User: Which surface of the target does this minibinder cover? The target is a c-type cytochrome from Desulfocapsaceae.

Target: MLLSLKKYAQHILTGACVAVAISGIAMAHEWMAPKDAAAVKNPVNLTKESSANGKAVFLDNCSACHGENAEGLNAQEAGQRSNTPNLKKRLATHSDGDFFWKIKKGRGDMPAFEDNLEEQEIWDVINYLKSEN

Starting binder: GPYQISPERVFLYHRMYVEFQMRMAARTRRAKRALKRSGDGGERAELRAELRRLKQAQRRARALFKALMASRGRGEEERRFRAFERFVEEVLAR

Co-folded model of the target and the binder:
């Protein structure tokens, strides 16, 4: 078990790691979209079709790090430097525009999805997360 | 009571799964960028086929991982881990 875990740690480090020395602030402050981006209204109506498409996109692209029910994972389980947030809980305090911008641009261990997903798909994910609330 | 996978193995399996999905995401980004730049019909068709294969691999890995995490005994866990590990290794070698 410990040998297997060490082998995986080495493999992961050679595969992806860029250690960012600009630190501290990430622990103490919320990741916030610019005001203009956060103010963008979701142009996609919250429908069963949008939510179903969003669920598929979420399971394919998000669930490995955020959990199958968007509940978040601890840092070790997510393969990240910090825990991944419970996205359903975050919807109570963050706008659709904030989610959209963050999914597009990423930060650190959260990859940018602007080249992986069309804007429609990103809005569909947000609608899925809203429908699960 | 119900069988539980040891915490140490749970962490190992999750890390394997996340690393795999991050690698698939990176390959997907590369293929989509190439598709945006491509004007050749044959190249575009091959890139779309690659994107379909990547999505299928992600979904298969997810199914294998979920089955592994739902194991009800040590023997079942071991068999499911071997299947999961073999699939991950095969895809990453491509």
């Amino acid at each position: 078990m410990l040998l297997s875990l060490k082998k995986y740690a080495q493999h992961i480090l050679t595969g992806a790691c860029v250690a960012v020395a600009i630190s501290g602030i990430a622990m103490a402050h919320e990741w916030m979209a610019p005001k203009d981006a956060a103010a963008v209204k979701n142009p996609v109506n919250l429908t069963k079709e949008s939510s179903a498409n969003g669920k598929a996109v979420f399971l394919d692209n998000c669930s490995a790090c955020h959990g199958e029910n968007a509940e978040g994972l601890n840092a070790q389980e997510a393969g990240q430097r910090s825990n991944t947030p419970n996205l359903k809980k975050r919807l109570a305090t963050h706008s659709d525009g904030d989610f959209f911008w963050k999914i597009k641009k990423g930060r650190g261990d959260m990859p940018a999805f602007e080249d992986n997903l069309e804007e429609q798909e990103i809005w569909d994910v947000i609608n899925y997360l809203k429908s699960e609330n | 009571g119900p069988y539980q996978i040891s915490p140490e193995r749970v962490f190992l399996y999750h890390r394997m799964y996340v690393e795999f999905q991050m690698r698939m995401a990176a390959r997907t980004r590369r293929a989509k960028r190439a598709l945006k730049r491509s004007g050749d019909g044959g190249e575009r068709a091959e890139l779309r086929a690659e994107l379909r294969r990547l999505k299928q691999a992600q979904r298969r890995a997810r199914a294998l991982f979920k089955a592994l995490m739902a194991s009800r005994g040590r023997g079942e866990e071991e068999r499911r881990f071997r299947a999961f590990e073999r699939f991950v290794e095969e895809v990453l070698a491509r």

Reply: The structures and binding outcomes here are all computed, not measured. Binder helix 1 runs from target Gln76 and Glu77, across nonpolar Ala64, Cys65 and Pro111, to Asp115 and Asn116. Helix 2 faces the target's acidic Asp60 and Glu68. Each round mutates the best binder so far, the template, and is compared with it.

User: Does predicted binding survive Leu12 to Phe and Glu19 to Tyr intact?

Reply: No, it weakens. Both positions had little contact; now Phe12 meets target Leu5, Tyr8 and Ala9, and Tyr19 meets target His11. The rings may draw the binder into the different pose it adopts. The template stays.

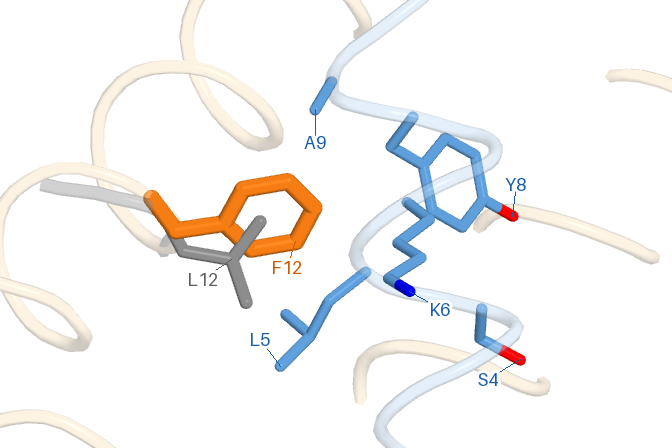
Leu12 to Phe near target Leu5, Tyr8 and Ala9, old binder overlaid on the new pose, with the old side chain gray, the new orange and target residues blue. Dashes in these pictures mark polar contacts in a single prediction; a bond that most other predictions lack is treated as absent in the text.

User: Is the variant with Leu12 to Met, His14 to Lys and Val18 to Ala predicted to bind more strongly?

Reply: No, far more weakly, with no reliable pose. His14 lay against target Glu77, and Val18 covered target Ala64 and Cys65, which alanine may be too short to reach.

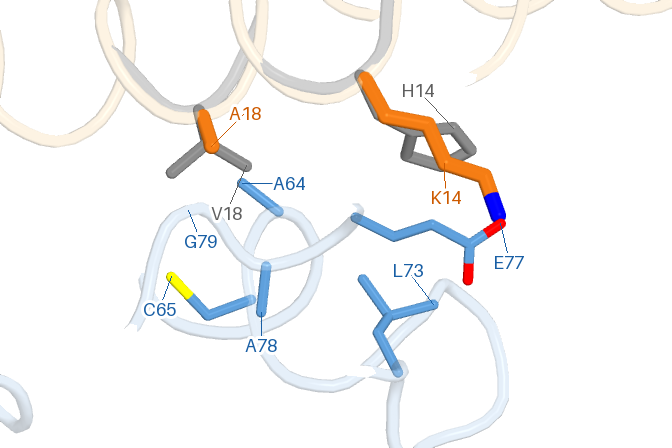
His14 to Lys and Val18 to Ala on the earlier pose, near target Ala64, Cys65 and Glu77.

User: True or false: Phe11 to Leu with Arg62 to Ile would boost affinity.

Reply: False; predicted affinity drops sharply, and the binder's placement is uncertain. Phe11 touched target Gln76, while Arg62 formed a salt bridge with target Glu68 that isoleucine cannot make.

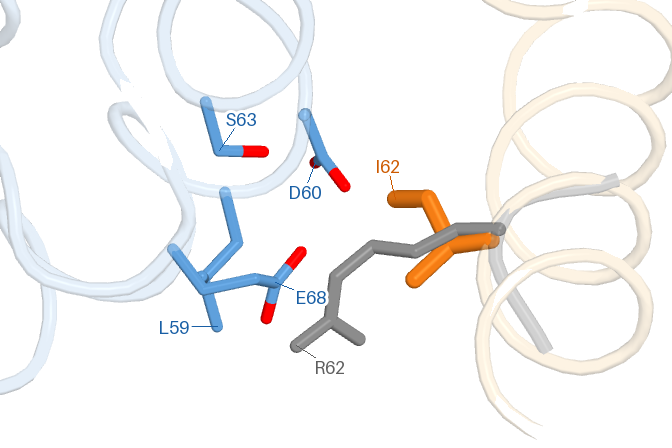
Arg62 to Ile on the earlier pose, near target Leu59 and Glu68.

User: Does binding survive His14 to Arg and Val18 to Ile?

Reply: Yes, and it is predicted to improve. Where histidine met only target Glu77, Arg14 also reaches Leu73 and Ala78 and hydrogen-bonds to the Glu77 backbone. Ile18 keeps target Ala64 and trades Cys65 for Ala78. The longer side chains probably fill this patch better, and both enter the template.

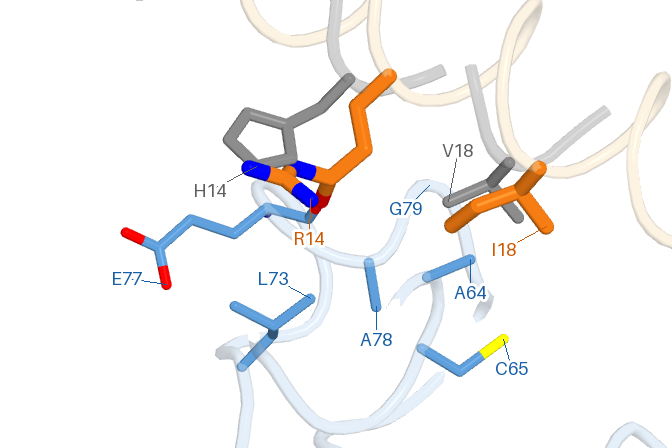
His14 to Arg and Val18 to Ile near target Ala64, Leu73, Glu77 and Ala78.

User: Is Leu12 to Ala with Arg29 to Met predicted to bind more strongly?

Reply: No, much more weakly. Position 12 still has no steady partner. Met29 spreads onto target Leu117 and Glu118 but lacks arginine's hydrogen bond to Asn116. The pose shifts and Arg14 loses target Leu73, which may add to the cost.

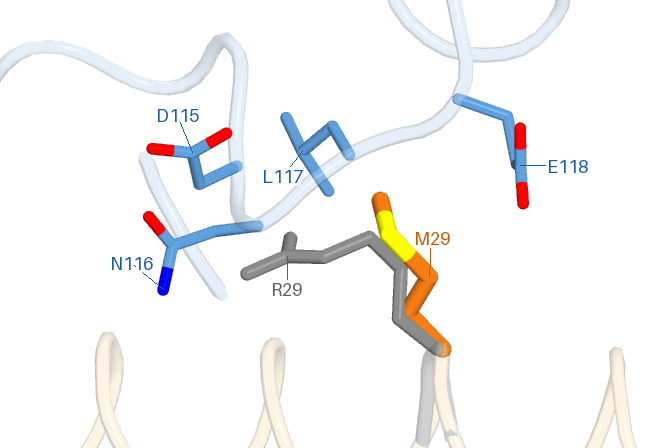
Arg29 to Met near target Asp115 to Glu118, old binder overlaid on the new pose.

User: True or false: Pro7 to Ala, Phe11 to Leu and Arg62 to Leu would raise affinity.

Reply: False; modelled affinity falls steeply, without a dependable pose. Pro7 had no lasting contact, and Phe11 rested on target Gln76 and Gly79. Losing the bridge to target Glu68 is again a suspect, but again Leu11 accompanies it.

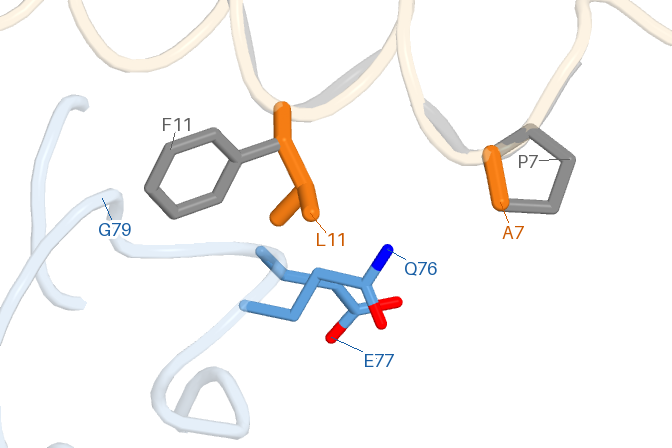
Phe11 to Leu and Pro7 to Ala on the earlier pose, with target Gln76 and Gly79.

User: Does binding survive Phe11 to Asn and Glu43 to Arg intact?

Reply: No, it is predicted to weaken greatly, in a different pose. The ring's contacts with target Gln76 and Gly79 vanish, and Asn11 only grazes target Glu68. Position 43 stays out of contact.

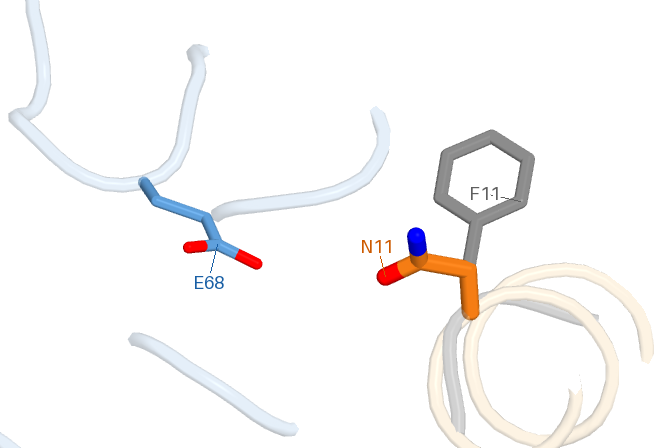
Phe11 to Asn near target Glu68, old binder overlaid on the new pose.

User: Are Met22 to Phe, Arg29 to Glu and Lys55 to Glu predicted to strengthen binding?

Reply: No, it appears far weaker, and no clear pose emerges. Met22 sat on target Pro111. The glutamates replace positive charges near target Asp115 and Asp60, so repulsion is plausible.

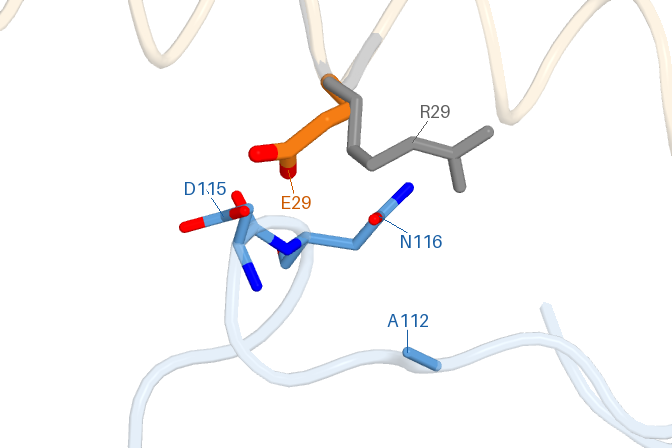
Arg29 to Glu on the earlier pose, near target Asp115 and Asn116.

User: True or false: Pro7 to Gln with Lys32 to Tyr would boost affinity.

Reply: False; computed affinity goes far down. Position 7 remains unengaged. Lys32 hydrogen-bonded to the target's Asn116 backbone, whereas Tyr32 touches target Asp115 and bonds to Glu118. Binder Lys36 gains a salt bridge to Asp115, apparently too little compensation.

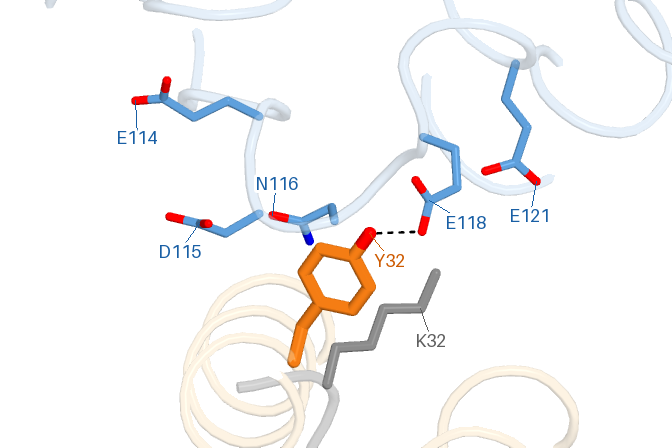
Lys32 to Tyr near target Asp115, Asn116 and Glu118.

User: Does binding survive Phe11 to Ile, Gln21 to Ser and Arg29 to Leu?

Reply: No, predicted binding is much weaker. Ile11 keeps only target Gly79, Ser21 leaves target Ala64 for the Asp60 backbone, and Leu29 loses a hydrogen bond to target Asn116. As the pose shifts, binder Met22 gains target Phe113 and Asn116, but binder Ala25 and Lys32 lose their Asn116 bonds, which may matter more.

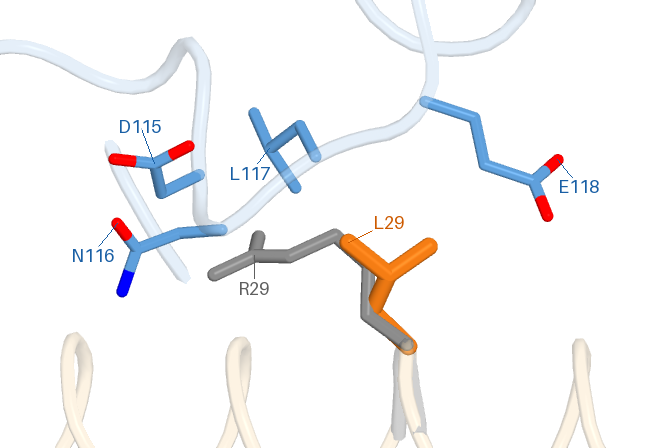
Arg29 to Leu near target Asn116 and Glu118, old binder overlaid on the new pose.

User: Is Arg14 to Leu with Arg59 to Pro predicted to bind more strongly?

Reply: No, far more weakly, with the pose unresolved. Leucine cannot replace arginine's hydrogen bond to target Glu77. Proline removes a salt bridge to target Asp60 and may distort helix 2.

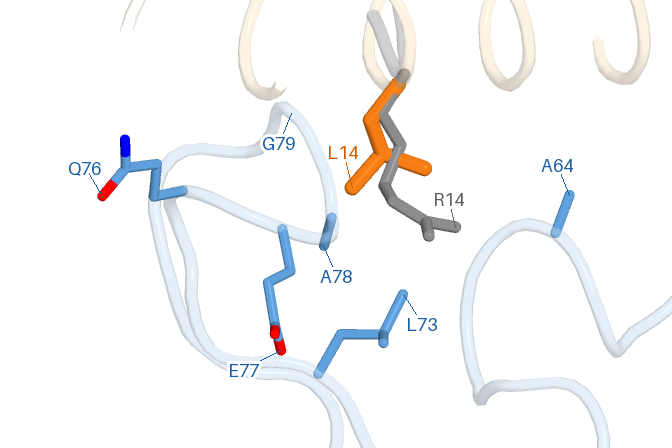
Arg14 to Leu on the earlier pose, near target Leu73, Glu77 and Ala78.

User: True or false: Arg15 to Glu with Lys66 to Ala would raise affinity.

Reply: False; expected affinity plunges, and no placement is trustworthy. Arg15 only brushed target Gly79, but Lys66 paired with target Glu68. Both mutations make the binder more negative, which probably suits this acidic surface poorly.

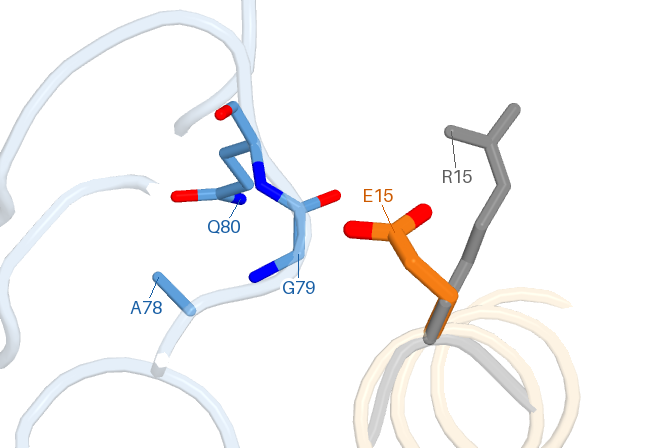
Arg15 to Glu on the earlier pose, near target Ala78, Gly79 and Gln80.

User: Does binding survive Pro7 to Leu, Arg33 to Glu and Arg59 to Lys?

Reply: No, it weakens severely in the prediction, with no settled pose. Arg33 bridged to target Asp115, and Arg59 to target Asp60. Lysine keeps its positive charge, so the reversal at 33 seems the likelier cause.

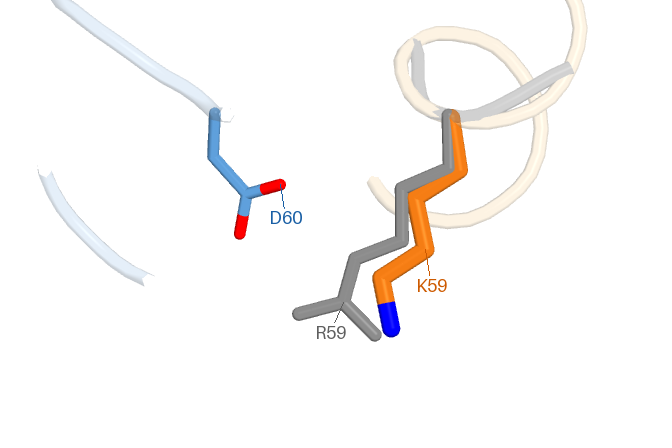
Arg59 to Lys on the earlier pose, near target Asp60.

User: Are Phe11 to Asn, Ala25 to Ile and Arg29 to Met predicted to strengthen binding?

Reply: Yes, it appears stronger, and all three join the template. In a shifted pose, Ile25 keeps alanine's backbone hydrogen bond to target Asn116 and adds packing against Pro111 and Phe113. Asn11 and Met29 make only glancing contacts. Both appeared in earlier losing variants, so Ile25 covering that nonpolar patch is the likeliest explanation, though it is not isolated.

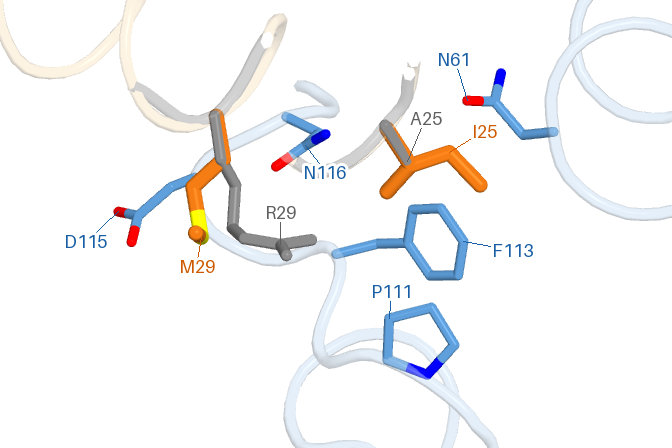
Ala25 to Ile and Arg29 to Met near target Pro111, Phe113 and Asn116, old binder overlaid on the new pose.

User: True or false: Glu19 to Lys with Lys36 to Leu would boost affinity.

Reply: False; predicted affinity drops heavily, leaving the pose uncertain. Glu19 had no steady partner, so suspicion falls on losing the salt bridge from Lys36 to target Asp115.

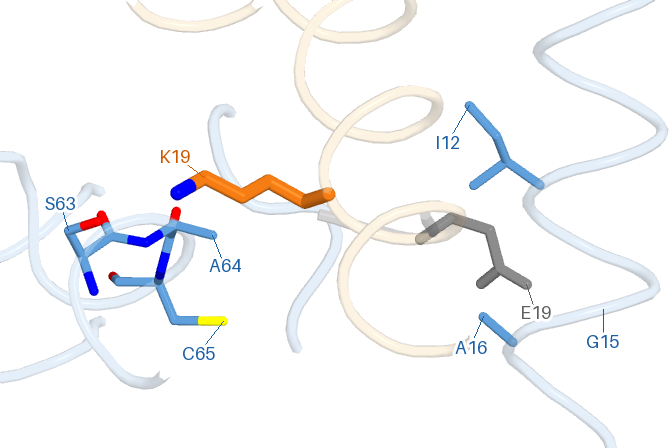
Glu19 to Lys on the earlier pose, with target Ile12, Ala64 and Cys65.

User: Does binding survive Asn11 to Phe and Glu19 to Met intact?

Reply: Yes, predicted binding is about level, and the template stays. Phe11 regains target Gln76 and Gly79, Arg14 regains target Ala78, and position 19 remains free. The added contacts bring no evident benefit.

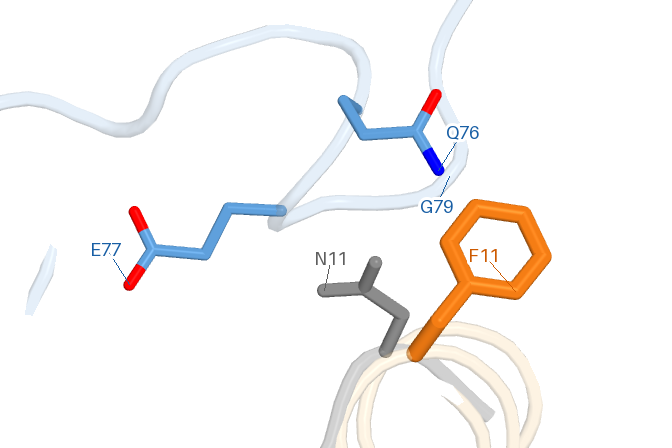
Asn11 to Phe near target Gln76, Glu77 and Gly79.

User: Is Arg62 to Lys with Glu85 to Asp predicted to bind more strongly?

Reply: No, much more weakly. Lys62 keeps the bridge to target Glu68 and swaps packing on Leu59 for hydrogen bonds to that residue's backbone and to Ser63. Position 85 has no steady contact either way. The contacts do not readily explain so large a loss.

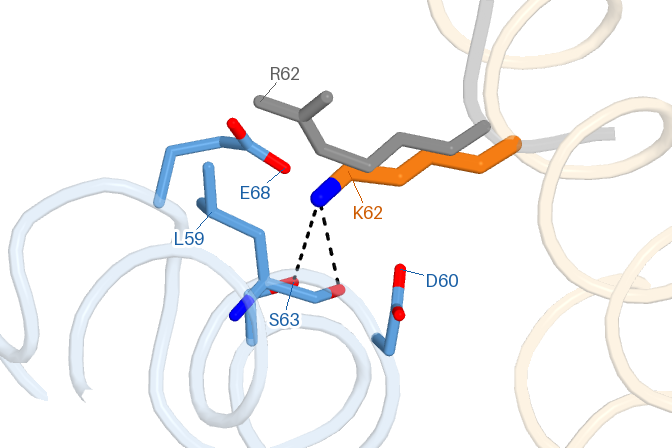
Arg62 to Lys near target Leu59, Ser63 and Glu68.

User: True or false: Arg14 to Asn, Thr28 to Leu and Met29 to Asn would raise affinity.

Reply: False; modelled affinity falls sharply. Asn14 bonds to the target's Glu77 backbone but lacks arginine's packing on Leu73 and Glu77. Leu28 and Asn29 engage target Asn116 more closely, perhaps at the expense of binder Ile25 and Lys32, which each lose a contact with it.

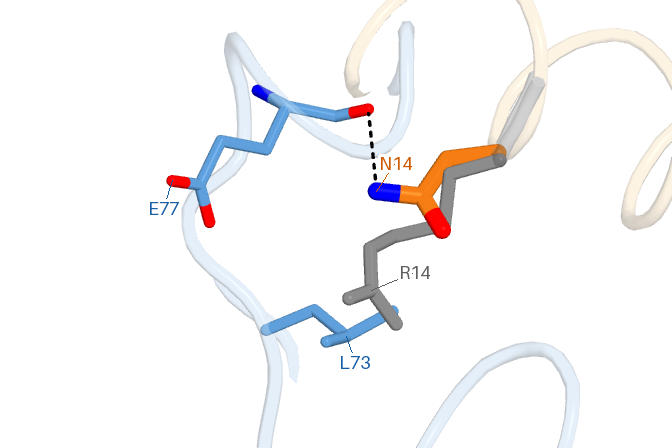
Arg14 to Asn near target Leu73 and Glu77.

User: Does binding survive Arg14 to Gly and Arg15 to Glu?

Reply: No, it is predicted to weaken greatly, with no reliable pose. Glycine has no side chain to cover target Leu73 and Glu77 and may loosen the helix. Glu15 puts an acid where arginine skimmed target Glu77.

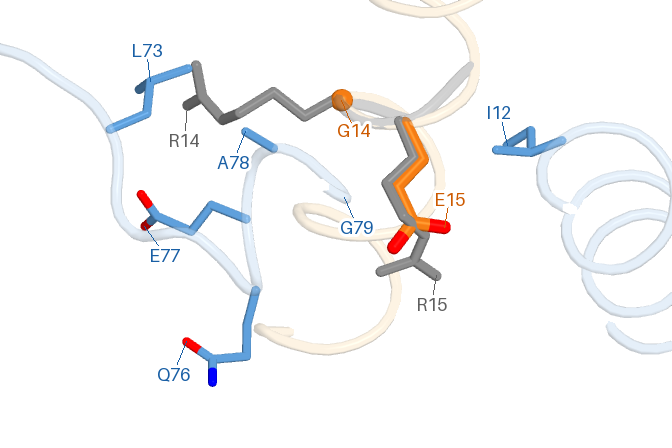
Arg14 to Gly and Arg15 to Glu on the earlier pose, near target Leu73, Gln76 and Glu77.

User: Which design is best overall?

Reply: The template carrying Phe11 to Asn, His14 to Arg, Val18 to Ile, Ala25 to Ile and Arg29 to Met. It is predicted to bind far better than the start, with a confidently modelled interface.

Final binder: GPYQISPERVNLYRRMYIEFQMRMIARTMRAKRALKRSGDGGERAELRAELRRLKQAQRRARALFKALMASRGRGEEERRFRAFERFVEEVLAR

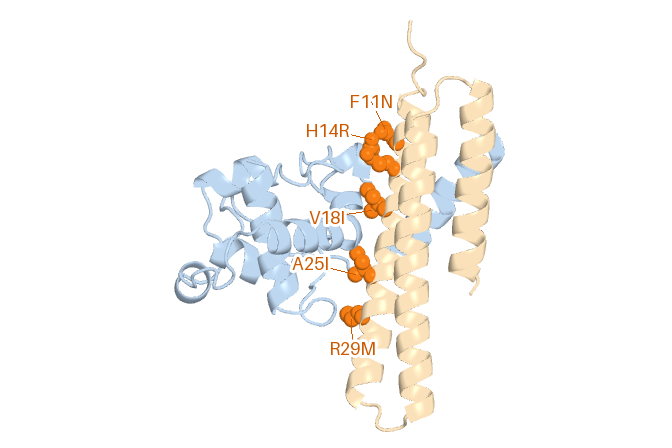
The whole final complex, target pale blue and binder pale orange, with side chains that differ from the start as orange spheres.

User: What does this target want from a binder?

Reply: The predictions favor a nonpolar center on helix 1: Ile18 over target Ala64, Cys65 and Ala78, Met22 on target Pro111, and Ile25 on target Pro111 and Phe113. They favor long, positive side chains around it: Arg14 at target Leu73 and Glu77, Lys32 at target Asn116, Arg33 and Lys36 at target Asp115, Arg59 at target Asp60, and Arg62 and Lys66 at target Glu68. Binder position 11 appears to accept Asn or Phe in this setting.

They disfavor variants that remove or reverse those charges, shorten position 14, or disturb the hydrogen bonds from binder positions 25 and 32 to target Asn116. Even lysine may not substitute for Arg62. Since every round combines mutations, each single-position preference remains an inference.